The starting design was a 64-residue minibinder against the glycine cleavage system H protein of Wickerhamomyces.

Target: MFSRSLLRSSSATSRLMLNNTLKLSFRYQSSLIGKFNKESLINTYSKGPIDLRFTEDHEYVAAHPDQTAFIGITKYASDAIGDVTFVELPEIGDKIDQGDVIGSIESVKSSNDIFAPISGEVIAINEQLNDNAPLVNSDPLGDGWIVQVKVEDAEQLKELQNEQEYEESLKQDA

Starting design: QESAFDKEMRKAMQRAFNQERKDLQEFFREHGIDDKEDREQYRDLFKARRQEIIQAYERAKAAQ

Computed backbone of the complex, before any changes:
Amino acid sequence: MFSRSLLRSSSATSRLMLNNTLKLSFRYQSSLIGKFNKESLINTYSKGPIDLRFTEDHEYVAAHPDQTAFIGITKYASDAIGDVTFVELPEIGDKIDQGDVIGSIESVKSSNDIFAPISGEVIAINEQLNDNAPLVNSDPLGDGWIVQVKVEDAEQLKELQNEQEYEESLKQDA
Amino acid sequence: QESAFDKEMRKAMQRAFNQERKDLQEFFREHGIDDKEDREQYRDLFKARRQEIIQAYERAKAAQ
Repeated sequence: MFSRSLLRSSSATSRLMLNNTLKLSFRYQSSLIGKFNKESLINTYSKGPIDLRFTEDHEYVAAHPDQTAFIGITKYASDAIGDVTFVELPEIGDKIDQGDVIGSIESVKSSNDIFAPISGEVIAINEQLNDNAPLVNSDPLGDGWIVQVKVEDAEQLKELQNEQEYEESLKQDA
Repeated sequence: QESAFDKEMRKAMQRAFNQERKDLQEFFREHGIDDKEDREQYRDLFKARRQEIIQAYERAKAAQ
């Protein structure tokens, strides 16, 4: 349990303890997003730049300049779900609308829907997840990607959280 | 490593779960069900069945 009152502290010792606590908290929050795997298809698909966005439901979008994007979940979400045993993938050619359920991530612990962060058309699915569902846990922002879509409405990306905004949202939940 | 039989069974589960999801989305559109919590409650009605199907498949696979 973490509790802090800034109104109660003015001593150098109290500020040092607060700063150390915040520093450790920040490092833990950064690791909760997960490490972006620069060697994975979500990065190597193009020369970039990549526009990495997040939803409040802990999906990410890695958008490329050709108006395609990879969608997956963050480490925070995969940790909360637990050991993934099955991933329901959409079908290539599926039309998705922002906010629709596009699949699910299943563990012994829970069944969790994946919500479309943006509207588009499914152009690829990560078939590795059929044989290796735990990639969602071990490399969520990498080889654990779920679907690639052709983006229908690029303005929807501007509605989503950038990395800093998402990290701040995780601190409020911690 | 999945066998060819196991791959066929997983593809069948994928098609069935995909069809269920798409049928629900169509139902929501036809009946004007737009509220996220309401949609989740409908999805929840089928979660236990999906879990039972997946667990049965995993048990059958482990028994091979």

Two helices lay across an acidic, largely stranded face of the target. The first covered target F86 through E91 and reached N130, while the second ran past target E106, S111, D113 and F115. All structures and changes in binding described here were computed, not measured. Each candidate was compared with the parent sequence, the best design up to that point.

## Candidate 1: R43G

Binder R43, on the second helix, packed against target V101 and formed a salt bridge with D113. The R43G variant was predicted to bind less tightly than the parent sequence. Glycine made no lasting contact, and losing the side chain probably cost both packing and charge pairing.

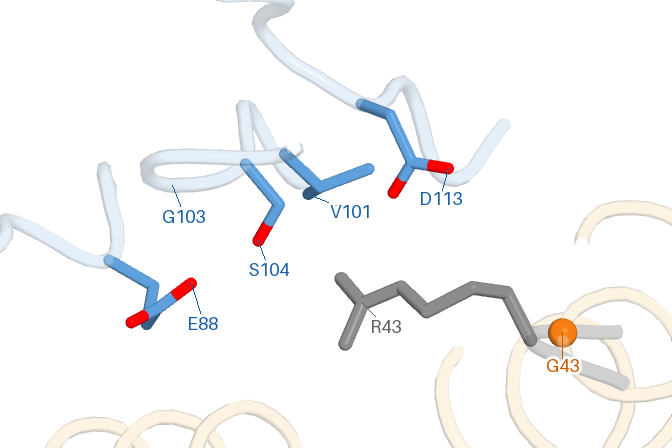
R43G near target V101 and D113, with the old side chain gray, the new one orange and target residues blue. The close-ups each come from a single predicted structure, whose polar contacts are dashed; some don't hold up in repeat predictions, and the text doesn't count them.

## Candidate 2: Q14L

Binder Q14, on the first helix, packed against target F86 and E88 and hydrogen-bonded to N130 and the backbone of V87 and L89. Predicted binding with Q14L worsened sharply. Leucine kept only the F86 packing, presumably because a hydrocarbon cannot pair with the strand's backbone.

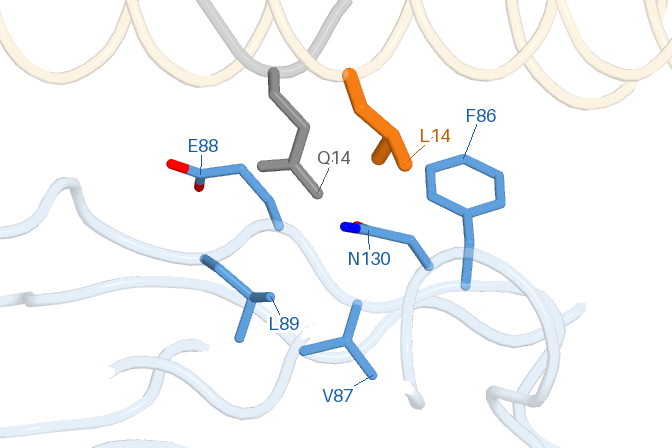
Q14L beside target F86, V87, L89 and N130.

## Candidate 3: K36R

Binder K36, on the second helix, paired with target D57 and rested on F115. Modelling K36R suggested better binding, and the mutation joined the parent sequence. The partners were unchanged, so the contacts alone did not explain the gain, though arginine's flat guanidinium may suit both a carboxylate and an aromatic ring.

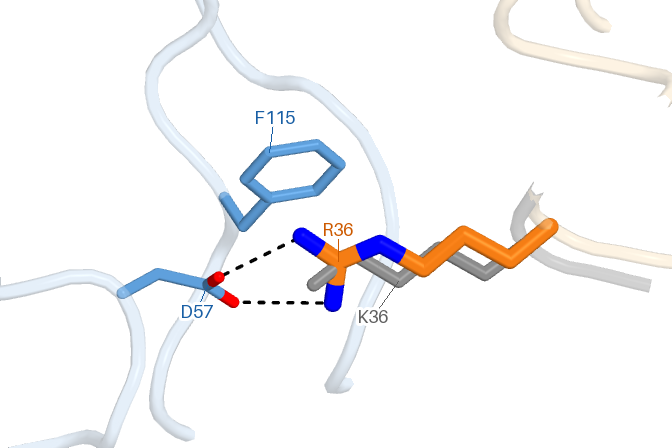
K36R with target D57 and F115.

## Candidate 4: Q14E

Q14E put an acid in place of the amide bonded to the target's V87 and L89 backbone. The predicted interaction was strongly disfavoured. The binder shifted, leaving E14 only grazing the target around F86 and N130. Glutamate has glutamine's shape, but it cannot donate hydrogen bonds and was probably repelled by this acidic surface.

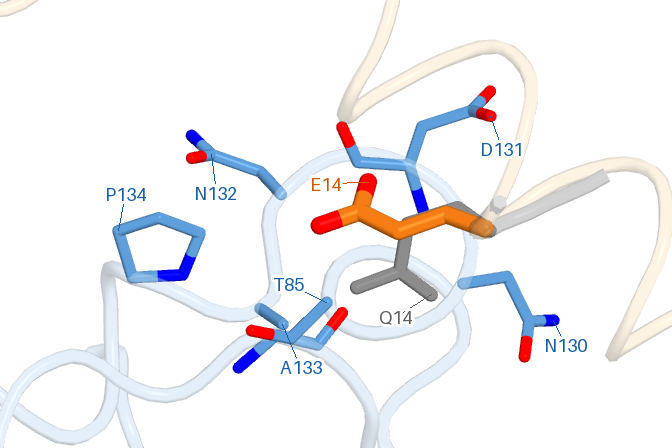
Q14E near target T85 and N130 to P134, with the parent overlaid on the variant's pose.

## Candidate 5: R10L/Q14D

Binder R10, on the first helix, lay against target N130 and bonded to its backbone, while Q14 held the strand at V87 and L89. For R10L/Q14D, predicted affinity declined steeply. No reliable placement emerged. Both mutations removed hydrogen-bond donors, but their effects could not be separated.

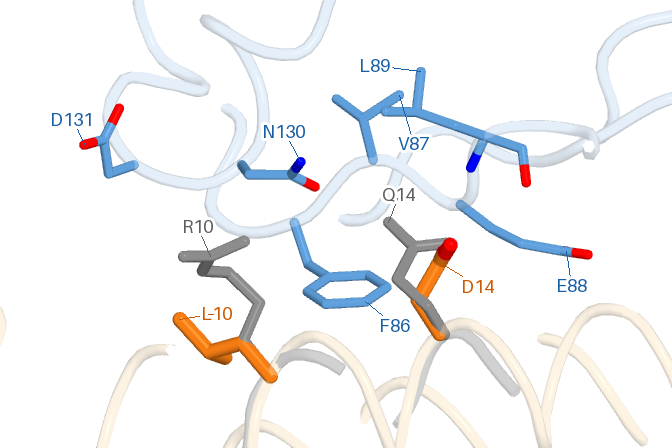
R10L/Q14D laid onto the parent's pose, near target F86 to L89, N130 and D131.

## Candidate 6: Q14I

Q14I placed a branched hydrocarbon where glutamine bonded to the target's backbone and N130. The variant was expected to bind much less tightly than the parent. Like leucine, isoleucine touched only target F86, reinforcing the inference that this site needed the amide.

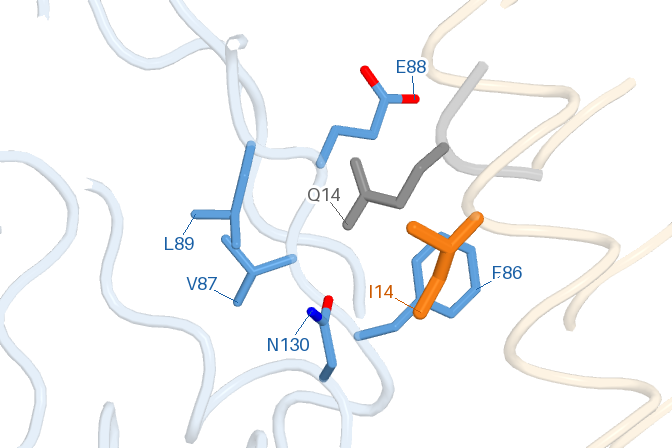
Q14I beside target F86, V87, L89 and N130.

## Candidate 7: R21V/R43L

Binder R21, on the first helix, paired with target E88 and packed on V101 and I102, while R43 met V101 and D113. Computed binding with R21V/R43L worsened greatly. The binder could not be placed with confidence, plausibly because shorter, uncharged side chains left the acids unpaired. Neither mutation was tested alone.

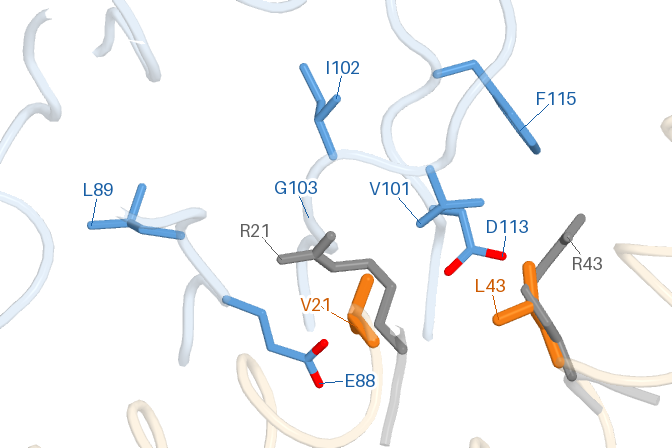
R21V/R43L near target E88, V101, I102 and D113.

## Candidate 8: R10T

R10T shortened the side chain that reached target N130 and its backbone. The prediction suggested far poorer binding. Threonine made no stable contact, the binder moved, and its M13 and Q14 came off target F86. Arginine's reach probably helped hold this end in register.

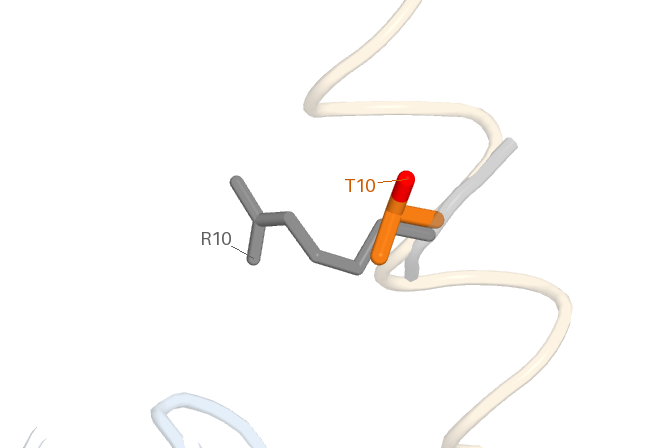
R10T, with the parent overlaid on the variant's pose and no target residue near enough to draw.

## Candidate 9: K47F

Binder K47, on the second helix, packed on target S111 and paired with D113. Under K47F, the modelled interaction was heavily disfavoured. The ring lay against target K109, S110 and S111, but the salt bridge was gone and binder R43 left target V101. Added packing apparently could not replace the charge.

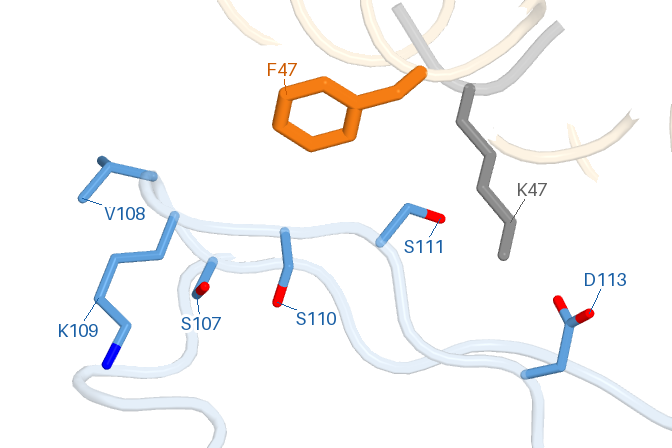
K47F against target S107 to S111 and D113.

## Candidate 10: F17R/Q25M

On the first helix, binder F17 covered target F86 and E88, and Q25 bonded to the backbone of target V101. For F17R/Q25M, computed affinity fell sharply. There was no dependable pose, and losing the aromatic packing, the hydrogen bond or both could have been responsible.

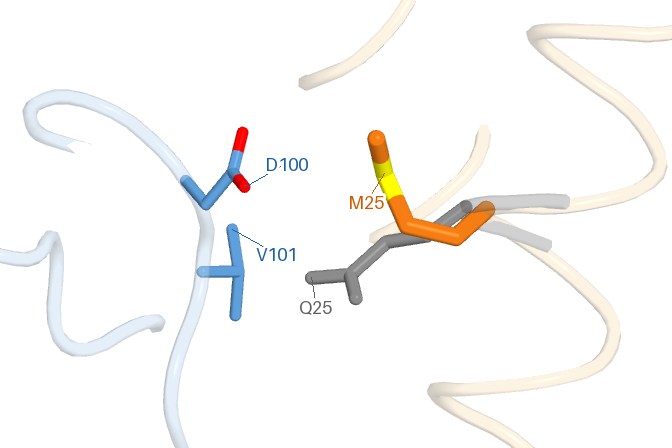
Q25M laid onto the parent's pose, near target D100 and V101.

## Candidate 11: E58S

Binder E58, late in the second helix, only brushed target T85. The E58S variant was predicted to bind about as well as the parent, which was retained. Serine made no lasting contact, so the glutamate had probably contributed little.

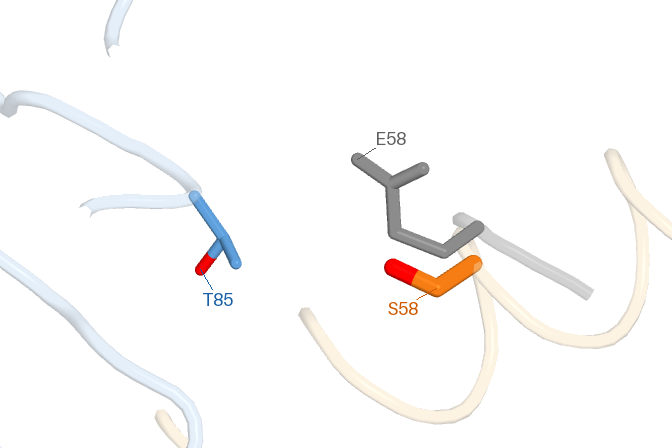
E58S near target T85.

## Candidate 12: R36K/R50Y

Binder R36 met target D57 and F115, while R50, on the second helix, formed salt bridges with target E88 and E106 and bonded to S104. Predicted binding with R36K/R50Y worsened greatly. No trustworthy pose was found. Since R36K alone would simply restore the starting design, the likelier cause was tyrosine leaving those glutamates without a positive partner.

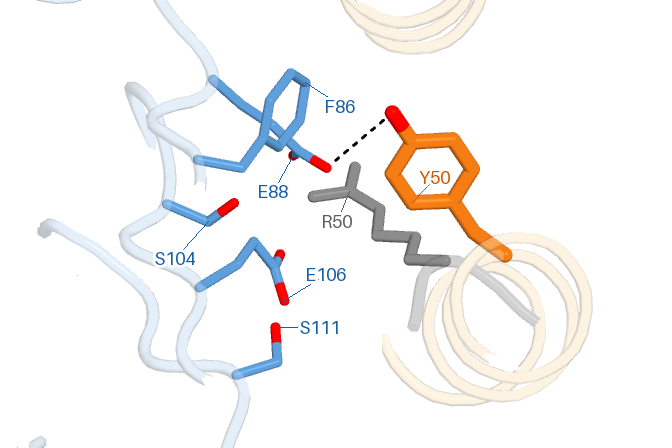
R50Y among target E88, S104 and E106.

## Candidate 13: I54L

Binder I54, on the second helix, packed against target F86 and E106. Modelling I54L suggested essentially unchanged binding, and the parent stayed. Leucine touched the same residues, so the exact branching seemed unimportant.

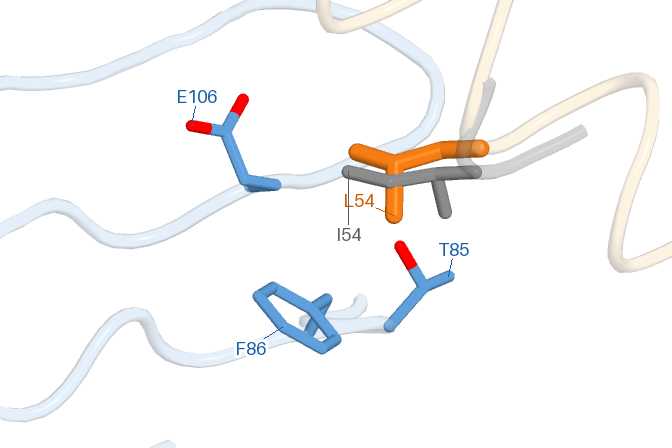
I54L beside target T85, F86 and E106.

## Candidate 14: K47T

K47T put a small polar residue where lysine met target S111 and D113. The interaction was predicted to be disfavoured. Threonine scarcely reached S111, and binder R50 lost its bonds to target E88 and S104. As with phenylalanine, the missing D113 salt bridge was a likely cause.

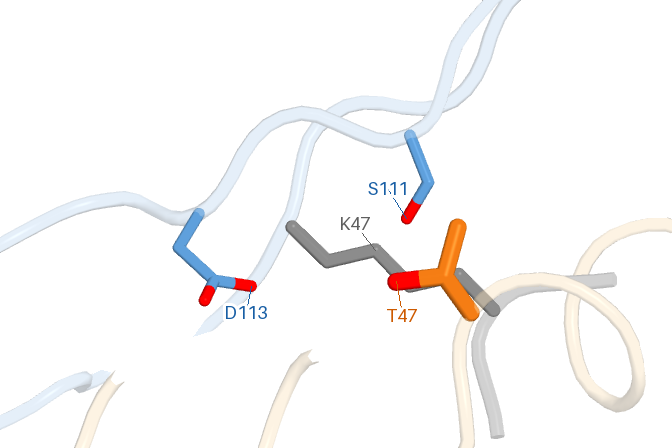
K47T near target S111 and D113.

## Candidate 15: R43K

R43K kept the positive charge on the residue spanning target V101 and D113. Predicted affinity declined steeply. Lysine still paired with D113 but lost V101, and binder R39 parted from target D100. Charge alone seemed insufficient, though the contacts did not explain why lysine fared worse than glycine.

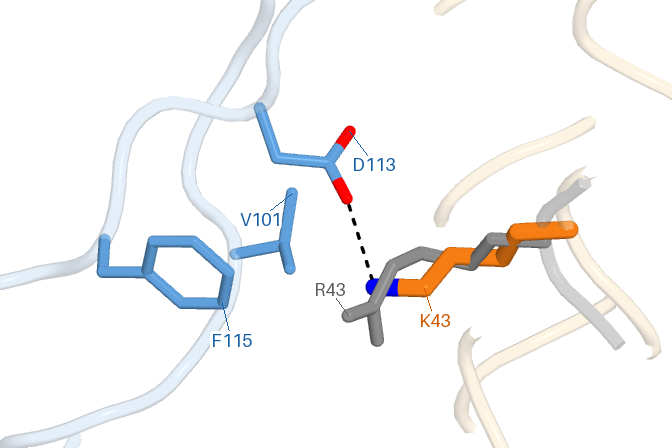
R43K with target V101, D113 and F115.

## Candidate 16: N18R

Binder N18, on the first helix, hydrogen-bonded to target E88 and the L89 backbone and packed on E91. The N18R variant was expected to bind more tightly and became the parent sequence. Arginine gave up the E88 bonds but kept L89 and E91, while binder F17 and R21 gained packing. A positive charge among these acids may also have helped.

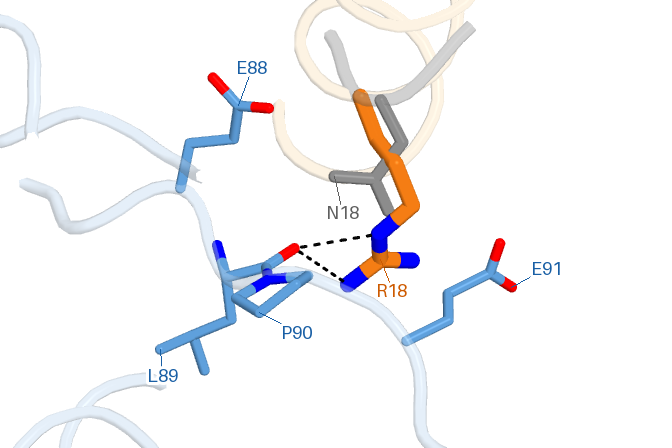
N18R along target E88 to E91.

## Candidate 17: I54V

I54V trimmed the side chain resting on target F86 and E106. Computed binding held about level, and the parent was kept. Valine touched E106 but not F86, suggesting that this position's contact with the ring was dispensable.

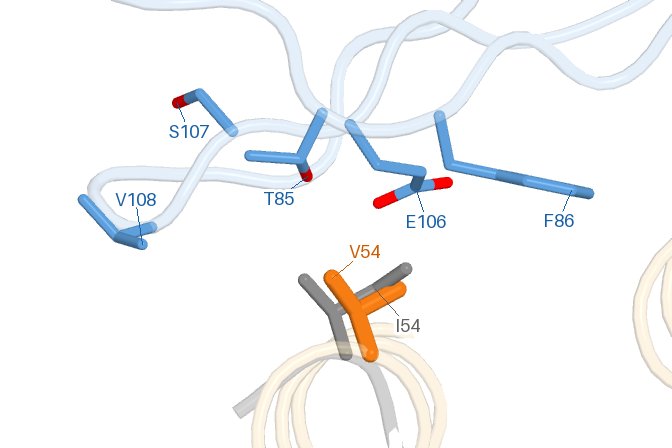
I54V near target F86 and E106.

## Candidate 18: R18N/R43Y

Binder R18 met target L89 and E91, and R43 met target V101 and D113. The prediction for R18N/R43Y suggested poorer binding. Asparagine regained a bond to target E88, while tyrosine kept V101 and bonded to D100 but lost the D113 salt bridge. Undoing N18R probably contributed, leaving tyrosine's share uncertain.

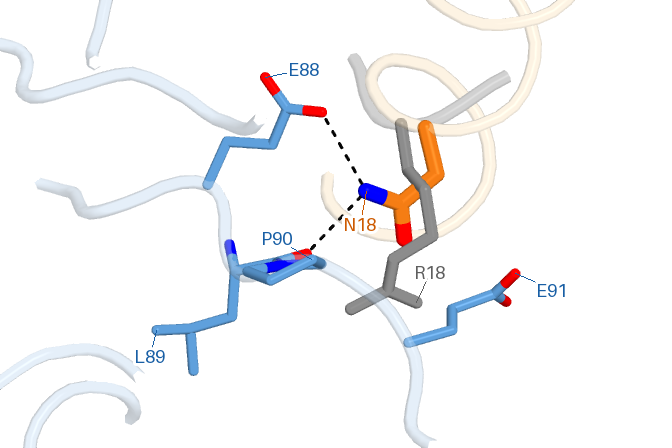
R18N along target E88 to E91.

## Candidate 19: D6V/E58A

Binder D6, on the first helix, had no stable target contact, and E58 by now packed on target T85 and V108. Under D6V/E58A, the predicted interaction was favoured, and both mutations were kept. Valine made no lasting contact and alanine only a faint one, but binder I54 and Y57 settled onto target T85. Less negative charge or closer packing may have helped, although E58S had changed little and neither mutation could be credited alone.

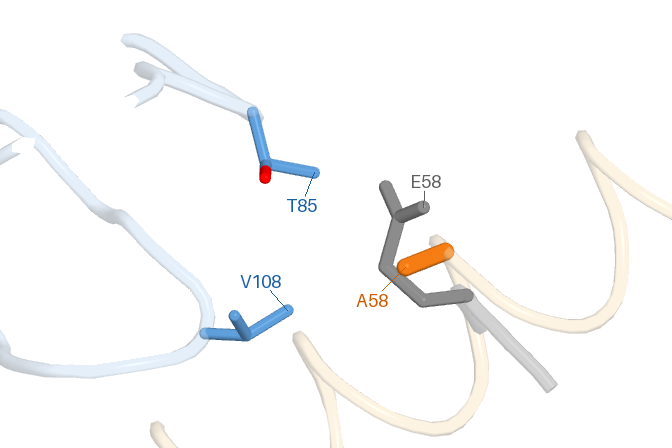
E58A near target T85 and V108.

## The resulting design

The best design carried D6V/N18R/K36R/E58A. It had a confidently modelled interface and was predicted to bind far better than the starting design.

Final sequence: QESAFVKEMRKAMQRAFRQERKDLQEFFREHGIDDREDREQYRDLFKARRQEIIQAYARAKAAQ

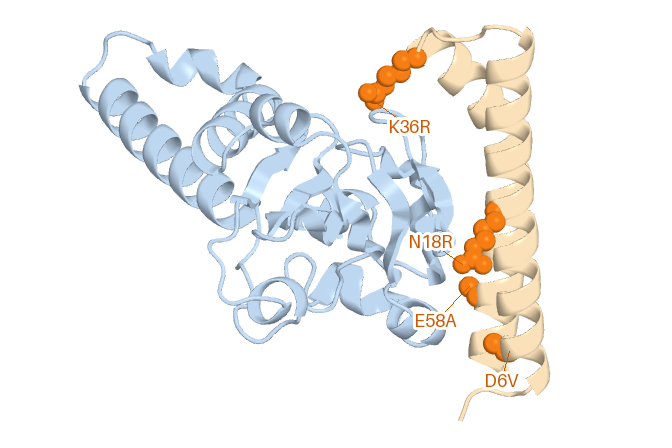
The final complex, with the target pale blue, the binder pale orange and side chains changed from the start as orange spheres.

## What this target wants

The predictions favoured long, positive side chains across this acidic face: arginine at binder position 10 for target N130 and D131, at 18 near E91, at 36 for D57 and F115, and at 43 for V101 and D113, with lysine at 47 also meeting D113. They favoured glutamine at binder position 14, pairing with the target's V87 and L89 backbone. Binder R21 and R50 at target E88, and F17 on target F86, also looked worth keeping, though they were changed only in paired mutations.

Binder position 54 tolerated isoleucine, leucine or valine, and 58 accepted small residues. The predictions argued against acids or hydrocarbons at 14, against shortening or neutralising the basic residues at 10, 43 and 47, and against treating lysine as a substitute for arginine at 36 or 43.